Reading the interface of a minibinder for dihydrofolate reductase

The target is dihydrofolate reductase from Sordariomycetes fungi, the enzyme that reduces dihydrofolate to tetrahydrofolate. The site spans helices and loops, where hydrophobic side chains lie beside a largely basic set of arginines and lysines.

The target sequence is MSAVQDGPSSALSHQSSTAMPPPIELTLVVAATRQMGIGKAGTLPWTGLRKEMAYFARVTKRVPASSDPSTKTQNVLIMGRKTWDSIPPNFRPLKDRLNIVISRSHPDHHHHHDADSDDASETTAASVVKLSSLDAVLRYLQARQATTSFSSPAAVKEGQSGIQMGKVFVIGGGEIYAAALRLKEARRVLLTSVQNDFECDTFFPQISEETGWEKQSKEALDAWTGEDVPGGEQEENGTRYEFQMWERK

The starting binder, 70 residues long, is MSEDEIDVDPDILIKFLKFLLKNGMDKDDEMAFIFIIEYLDSEKDRMLKSKKYKEKGKYFKKLFEELLEQ

Modelled complex:
């Protein structure tokens, strides 16, 4: 006998109130040559990969359909100061995601004030958070994840819960990628593998089966991103590349 | 519902996208172009979800796909 359900069906909800939140997982999103080059002279080594740029936008915004319409999921982007500064001011913060900017020169605080914006959005949880390190970011996200009141300040309107934390992405640059990969929380890399050779001065650490990484199938990539990601070799402006997903335990 | 609101007038966004198609972007600003593409993709999705602007959203989507093919 596997189980006999003699209790009311409503008893299932009590289990979730005592569960620990899931561990934070970091997913790095990067385009790199076979030698793991990611940059040259403060910009990309290649030009004209516009469909690849659109892929970045879709995979970092995509959230699963919610079974509870009162719950909204928001993904997180973690970036270094140089990456943040490269976003033209009219296009930042990146919409529909929590933007976290790491700068070692800033104190660890995350109040509503935003150094690059004088409009402290009092109506959204999509404000920019500035922190000094990835460790500070992990502590911030863990605290946010554990606090139900943090997710429900707007619940007074309809008794709704708030915004649920979704996927957590690391989007660069090279120093932030390297720091993230030293953490056990870095479980996944969405890699655009650029097949052509380009001169580079900035690099992503090697990921391979010898360093504990396993390349996933297209089906696994599609399932994880929620997208129908083109399989095999792509070509734009004479540059060849492939979308890949790598995971480690 | 604030989640349905269009941030910028779709006619302005269409003009901006046509400007990019005609004039391009300085190649030295390739990093900024990543984020411009991200912005345009987000506004495309908002227009396509809008009851009022769905047809302009379809036209914007066509122009955006042309931009990606350049």
């Amino acid at each position: 006998m596997s189980a006999v359900q003699d209790g009311p069906s409503s008893a299932l909800s009590h289990q979730s109130s005592t569960a620990m939140p899931p561990p934070i997982e970091l997913t790095l999103v990067v385009a790199a040559t076979r030698q793991m080059g990611i940059g040259k002279a403060g910009t990309l080594p290649w030009t004209g990969l516009r469909k690849e740029m659109a892929y970045f936008a879709r995979v970092t915004k995509r959230v699963p359909a919610s079974s509870d319409p009162s719950t909204k999921t928001q993904n997180v982007l973690i970036m270094g100061r140089k990456t943040w500064d490269s976003i033209p001011p009219n296009f930042r913060p990146l919409k529909d995601r929590l933007n976290i900017v790491i700068s070692r020169s800033h104190p660890d605080h995350h109040h509503h004030h935003d150094a690059d914006s004088d409009d402290a959005s009092e109506t959204t949880a999509a404000s920019v958070v500035k922190l000094s390190s990835l460790d500070a970011v992990l502590r911030y996200l863990q605290a946010r994840q554990a606090t139900t009141s943090f997710s429900s300040p707007a619940a007074v309107k309809e008794g709704q819960s708030g915004i649920q934390m979704g996927k957590v992405f690391v989007i660069g640059g090279g120093e932030i990628y390297a720091a993230a990969l030293r953490l056990k929380e870095a479980r996944r890399v969405l890699l655009t593998s650029v097949q052509n050779d380009f001169e580079c001065d900035t690099f992503f650490p090697q990921i391979s089966e010898e360093t504990g990484w396993e390349k996933q199938s297209k089906e696994a990539l599609d399932a994880w991103t929620g997208e129908d990601v083109p399989g095999g070799e792509q070509e734009e402006n004479g540059t060849r590349y492939e979308f890949q997903m790598w995971e480690r335990k | 519902m604030s989640e349905d609101e269009i941030d910028v007038d779709p006619d302005i966004l269409i003009k901006f996208l046509k400007f990019l198609l005609k004039n391009g972007m300085d190649k030295d600003d390739e990093m900024a172009f990543i984020f411009i593409i991200e912005y345009l993709d987000s506004e495309k999705d908002r227009m396509l979800k809008s009851k009022k602007y769905k047809e302009k959203g379809k036209y914007f989507k066509k122009l955006f796909e042309e931009l990606l093919e350049q």

All structures and binding changes here are computed predictions, not experimental observations. Each design makes substitutions in the reference, the best binder so far, and is compared with it. The starting binder is the first reference.

What happens with Phe35 to Asp, Glu43 to Asn and Leu67 to Lys? The trio is predicted to diminish binding greatly. In the reference, Phe35 rests against target Ile87 and Leu94, Glu43 pairs with target Lys95, and Leu67 has a backbone hydrogen bond to target Arg50. No reliable complex emerges for the new design. Placing a charge against hydrophobic residues is a plausible cause, though not an isolated one.

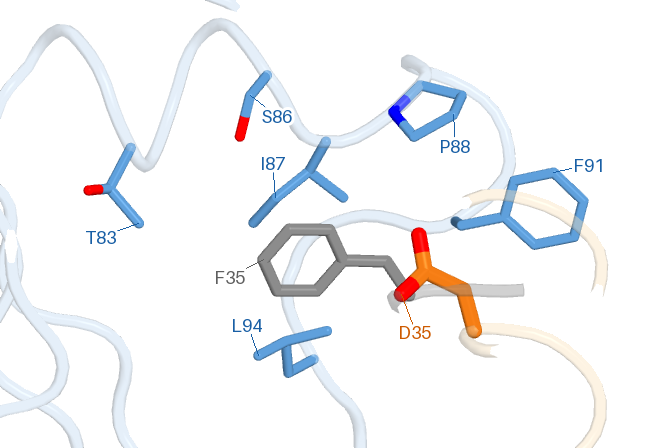
Phe35 to Asp, overlaid on the reference pose near target Ile87 and Leu94, with the old side chain gray, the new one orange and target residues blue. Only one of the repeated predictions is pictured each time, with dashes for its possible hydrogen bonds; the text follows the consensus of the predictions, so the two can differ.

How about Glu30 to Arg with Asp41 to Glu? This is expected to reduce affinity sharply. Glu30 normally touches target Thr47 and hydrogen-bonds to the backbone of target Gly48, while Asp41 meets target Ala57 and forms a salt bridge with target Lys61. Reversing one charge or extending the other may upset these contacts, but the new placement is too uncertain to tell.

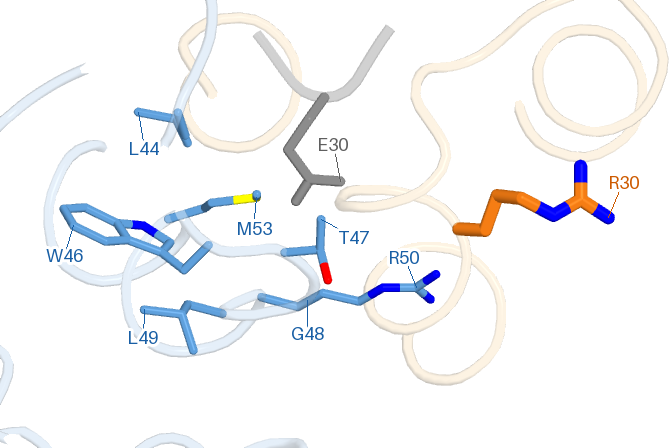
Glu30 to Arg, overlaid on the reference pose near target Thr47 and Gly48.

What do Ile34 to Met and Phe64 to Tyr do? They are predicted to boost binding, and both enter the reference. Ile34 touches target Leu44 and Met53, whereas Met34 keeps only Met53. Tyr64 grazes target Ala54, where Phe64 has no lasting contact, and Glu30 loses its bond to target Gly48. Flexible methionine may fit more comfortably, but the contacts do not explain the gain.

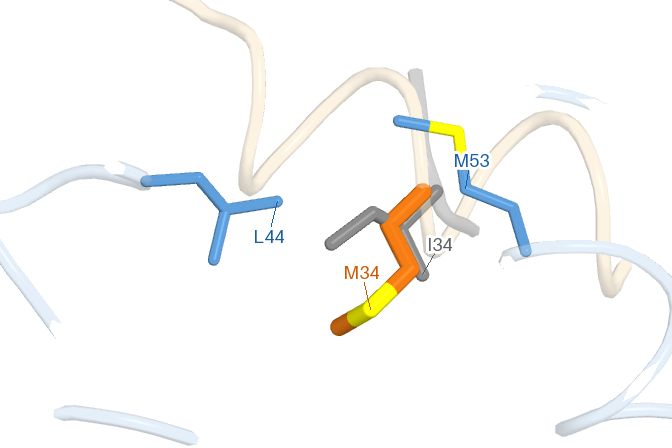
Ile34 to Met beside target Leu44 and Met53.

What follows from Phe16 to Trp, Ser42 to Glu and Tyr64 to Leu? Binding is predicted to diminish steeply, with no dependable bound arrangement. The substitutions alter a ring lying against target Phe91, a hydroxyl bonded to target Lys61 and the light touch on target Ala54, respectively. The larger side chains at 16 and 42 may crowd the interface.

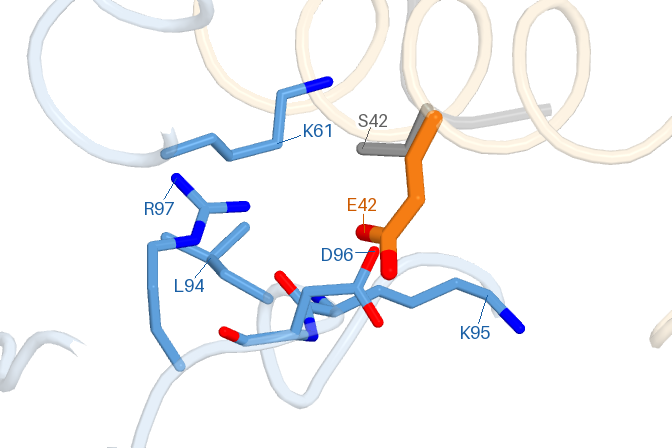
Ser42 to Glu, overlaid on the reference pose near target Lys61 and Asp96.

And Met31 to Gln with Asp41 to Trp? The pair is expected to reduce affinity greatly, leaving the binder's position unresolved. Met31 ordinarily nestles against target Thr43, Leu44 and Ser86, a spot that polar glutamine may suit less well. Tryptophan adds bulk and cannot reproduce Asp41's salt bridge to target Lys61.

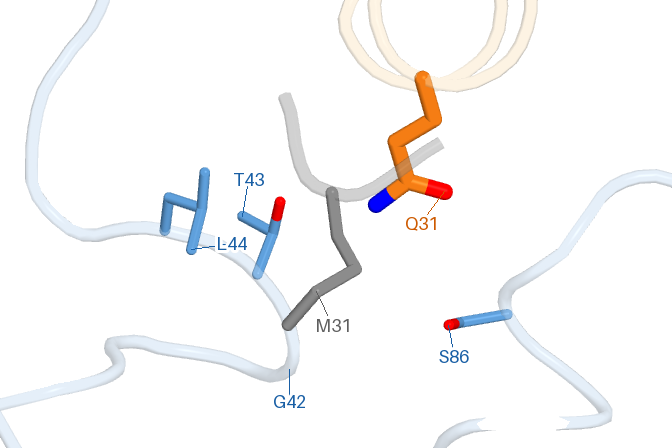
Met31 to Gln, overlaid on the reference pose near target Thr43, Leu44 and Ser86.

How does a design with Ile36 to Trp, Glu69 to Arg and Gln70 to Asp fare? Its substitutions are predicted to diminish binding severely. The original residues contact target Phe91, Lys51 and Arg50, respectively. Arg69 would replace a salt bridge with like charges, and Trp36 may be too large, but there is no trustworthy complex in which to check either idea.

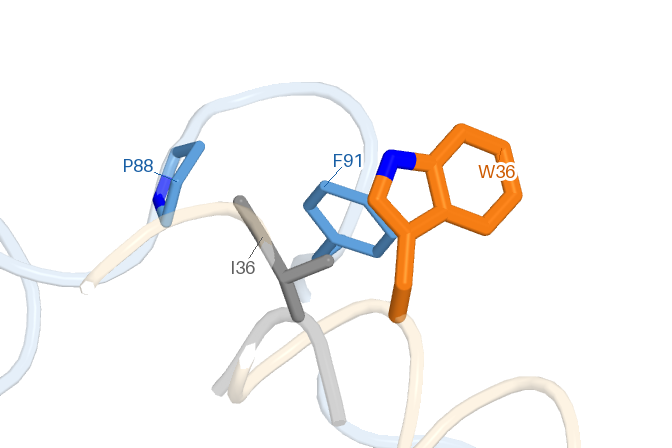
Ile36 to Trp beside target Pro88 and Phe91.

What comes of Glu30 to Asp and Phe35 to Leu? They are expected to reduce affinity by a wide margin. Position 35 shifts from target Ser86, Ile87 and Leu94 to target Pro88 and Phe91. Binder residues 30 and 31 both let go of target Thr43 and Leu44, although hydrogen bonds form to target Gly48 and Asp96. Even chemically similar replacements seem able to unseat this end of the helix.

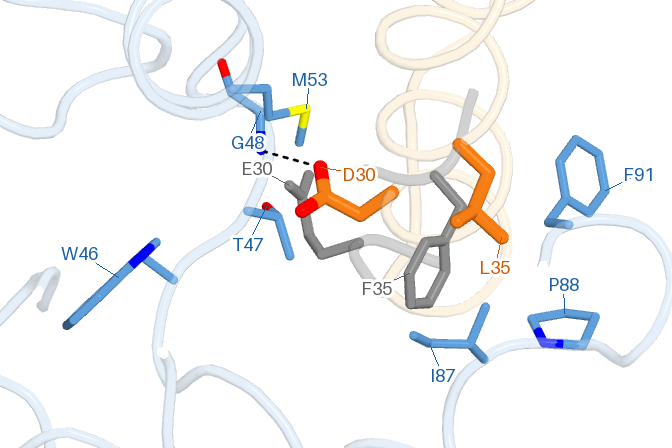
Glu30 to Asp and Phe35 to Leu near target Thr47, Gly48, Pro88 and Phe91, with the old binder overlaid on the new pose.

What about Tyr39 to Phe alone? Predicted binding is essentially unchanged, so the reference keeps tyrosine. The ring still meets target Phe91, but target Lys95 loses both its contact with that ring and its salt bridge to binder Glu43. The hydroxyl therefore appears dispensable.

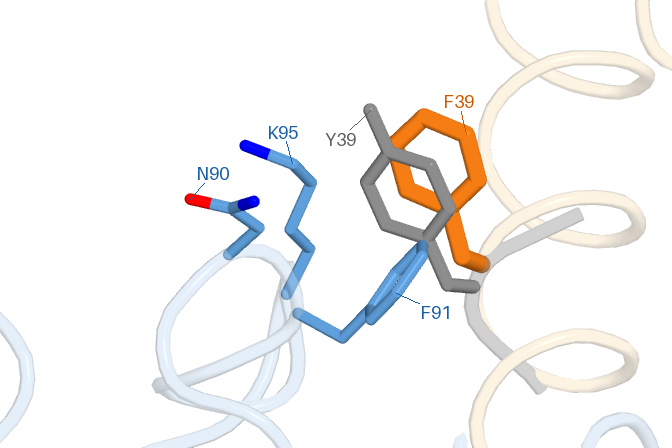
Tyr39 to Phe beside target Phe91 and Lys95.

Where do Ala32 to Trp and Ile37 to Phe lead? They are predicted to diminish binding greatly. Trp32 keeps target Pro88 and adds Phe91, while Phe37 keeps target Met53 but trades Ala54 for Arg50. Binder Phe35 gains contacts too, yet Met31 loses its backbone hydrogen bond to target Thr43. The added bulk may lever the helix out of place, so new contacts need not mean a better fit.

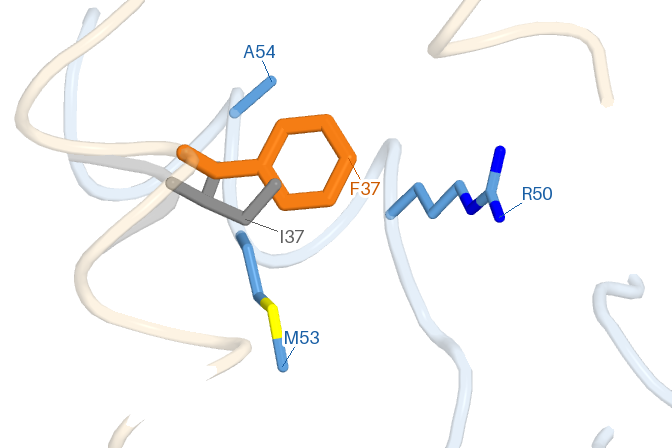
Ile37 to Phe beside target Arg50, Met53 and Ala54.

What is the effect of Glu30 to Leu with Ser42 to Asp? This is expected to reduce affinity sharply, and no clear docking results. Glu30 in the reference lies along target Thr43, Leu44 and Thr47, where leucine would remove a polar group. Asp42 might attract serine's partner, target Lys61, but could also be repelled by target Asp96.

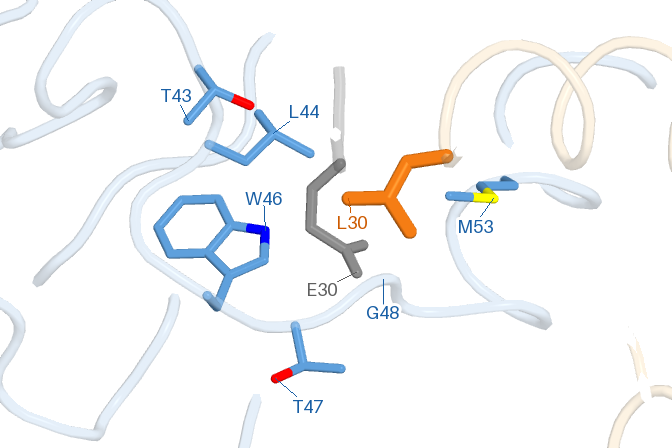
Glu30 to Leu beside target Thr43, Leu44 and Thr47.

How do Phe35 to Leu and Ser42 to Glu behave together? Binding is predicted to diminish greatly, without a settled complex. Leucine may underfill the space by target Ile87 and Leu94, and glutamate may be too long for serine's place by target Lys61. Neither is tested alone, so their shares remain unknown.

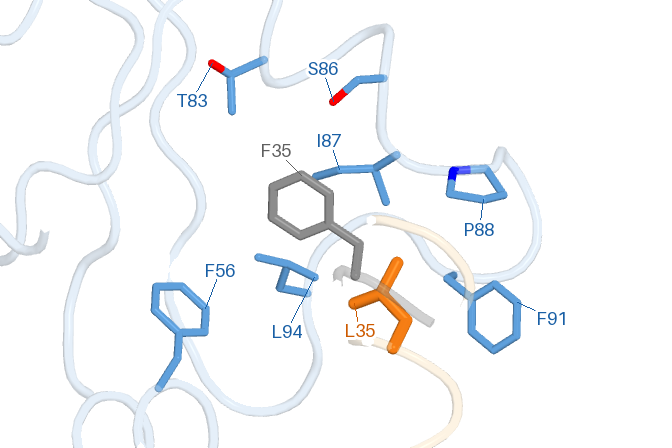
Phe35 to Leu beside target Ser86, Ile87 and Leu94.

What does Glu38 to Asp do by itself? It is expected to enhance affinity greatly, and this design becomes the reference. Asp38 retains the contact with target Ala57 and the salt bridge to target Arg97, adding a backbone hydrogen bond to target Lys61. Elsewhere, Glu30 regains its bond to target Gly48, and Asp45 loses its bridge to target Lys61. Delivering the same charge on a shorter side chain probably lets the helix sit more snugly.

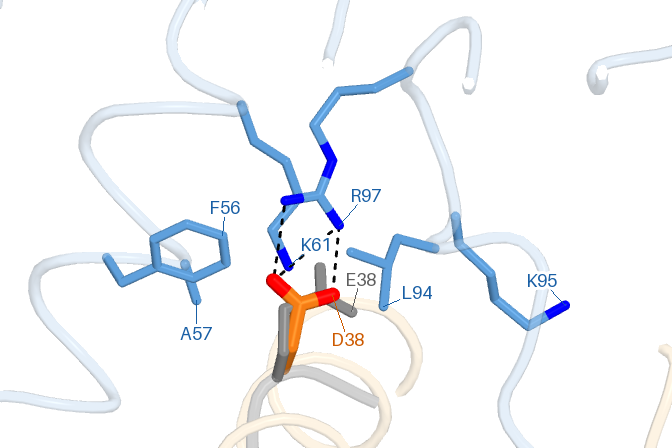
Glu38 to Asp beside target Ala57, Lys61 and Arg97.

What of Met25 to Leu, Asp29 to Asn and Phe33 to Asn? Together they are predicted to boost binding, and all three are carried forward. Leu25 settles against target Arg50, where Met25 has no stable contact, while Asn33 releases that arginine and keeps target Met53. Position 29 still only brushes target Thr43, to which Glu30 gains a backbone hydrogen bond. The binder's loop may be usefully taking over a contact from its helix.

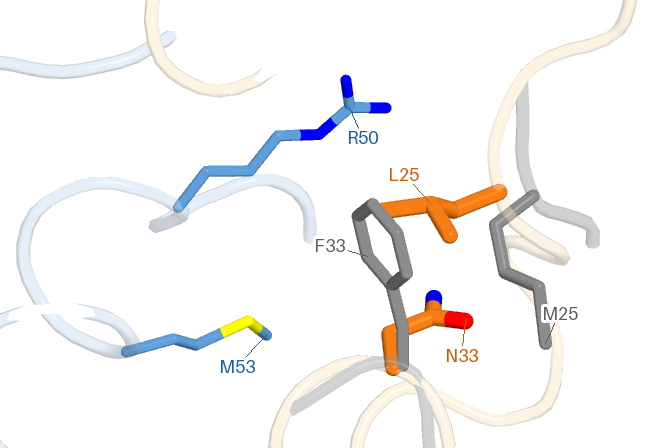
Phe33 to Asn and Met25 to Leu beside target Arg50 and Met53.

How do Glu30 to His and Asn33 to Tyr compare with that reference? They are expected to reduce affinity. His30 holds target Thr47 but gives up target Thr43, Leu44 and Met53, and Tyr33 only skims that methionine. Met31 also loses target Ser86, while Phe35 picks up target Pro88. A looser hold on the loop around target Thr43 is a likely explanation.

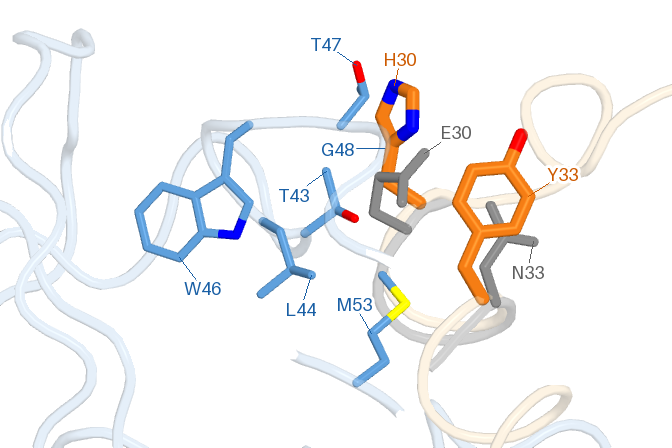
Glu30 to His and Asn33 to Tyr beside target Thr43, Thr47 and Met53.

What results from Met34 to Trp, Phe35 to Ser and Asp45 to Glu? Expected affinity stays about level, and the reference stands. Ser35 makes only glancing contacts, but Trp34 reaches beyond target Met53 to Phe56, Ile87, Leu94 and Ile171. Glu45 drops the salt bridge to target Arg58, and the binder loses its backbone bonds to target Thr43 and Phe16's contact with target Phe91. Meanwhile, binder Asp38 and Ser42 gain interactions. The new ring at 34 plausibly compensates for the one removed at 35.

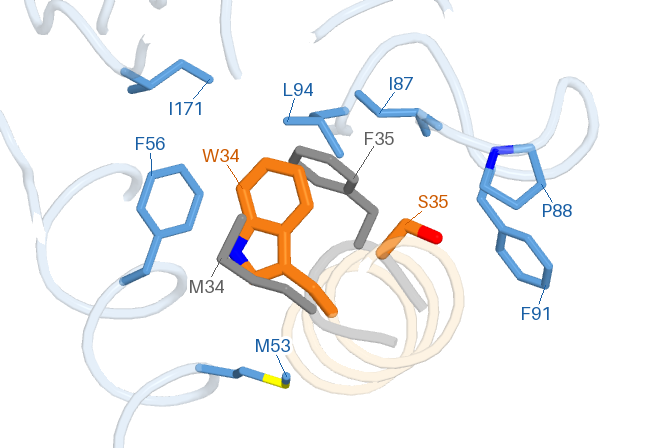
Phe35 to Ser and Met34 to Trp beside target Phe56, Ile87, Leu94 and Ile171.

The best design overall carries Met25 to Leu, Asp29 to Asn, Phe33 to Asn, Ile34 to Met, Glu38 to Asp and Phe64 to Tyr. Together these are predicted to boost binding greatly over the start, with a confidently modelled interface.

Its sequence is MSEDEIDVDPDILIKFLKFLLKNGLDKDNEMANMFIIDYLDSEKDRMLKSKKYKEKGKYFKKLYEELLEQ

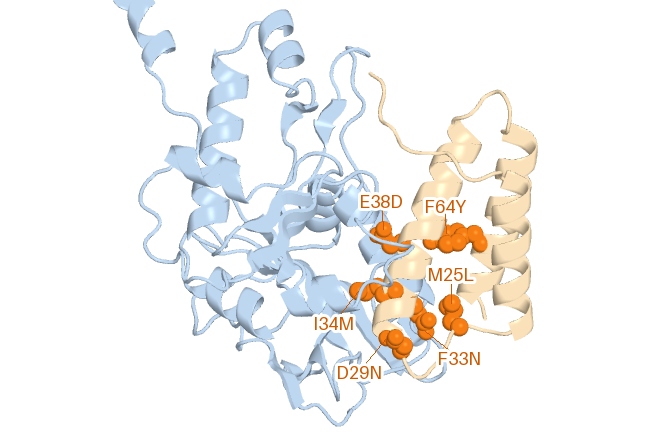
The whole final complex, with the target pale blue, the binder pale orange and side chains that differ from the start as orange spheres.

The predictions favor a binder whose second helix carries the interface. The clearest preference is for aspartate over glutamate at 38, facing target Arg97. Hydrophobic side chains supply the packing: Met31 against target Leu44, Met34 and Ile37 against target Met53, and Tyr39 or Phe39 against target Phe91. Target Ile87 and Leu94 appear to want an aromatic ring, from Phe35 or perhaps Trp34. Around these, the favored design keeps Glu30 along the target's Thr43 loop, Asp41 and Ser42 by target Lys61, Leu25 on target Arg50 and Glu69 opposite target Lys51.

The predictions argue against replacing Glu30, putting an acid at 42, shrinking Phe35 without compensation, or adding bulky rings at 32, 36, 37 and 41. Each of these cautions rests on combined substitutions, so they are less certain than the preference for the short acid at 38.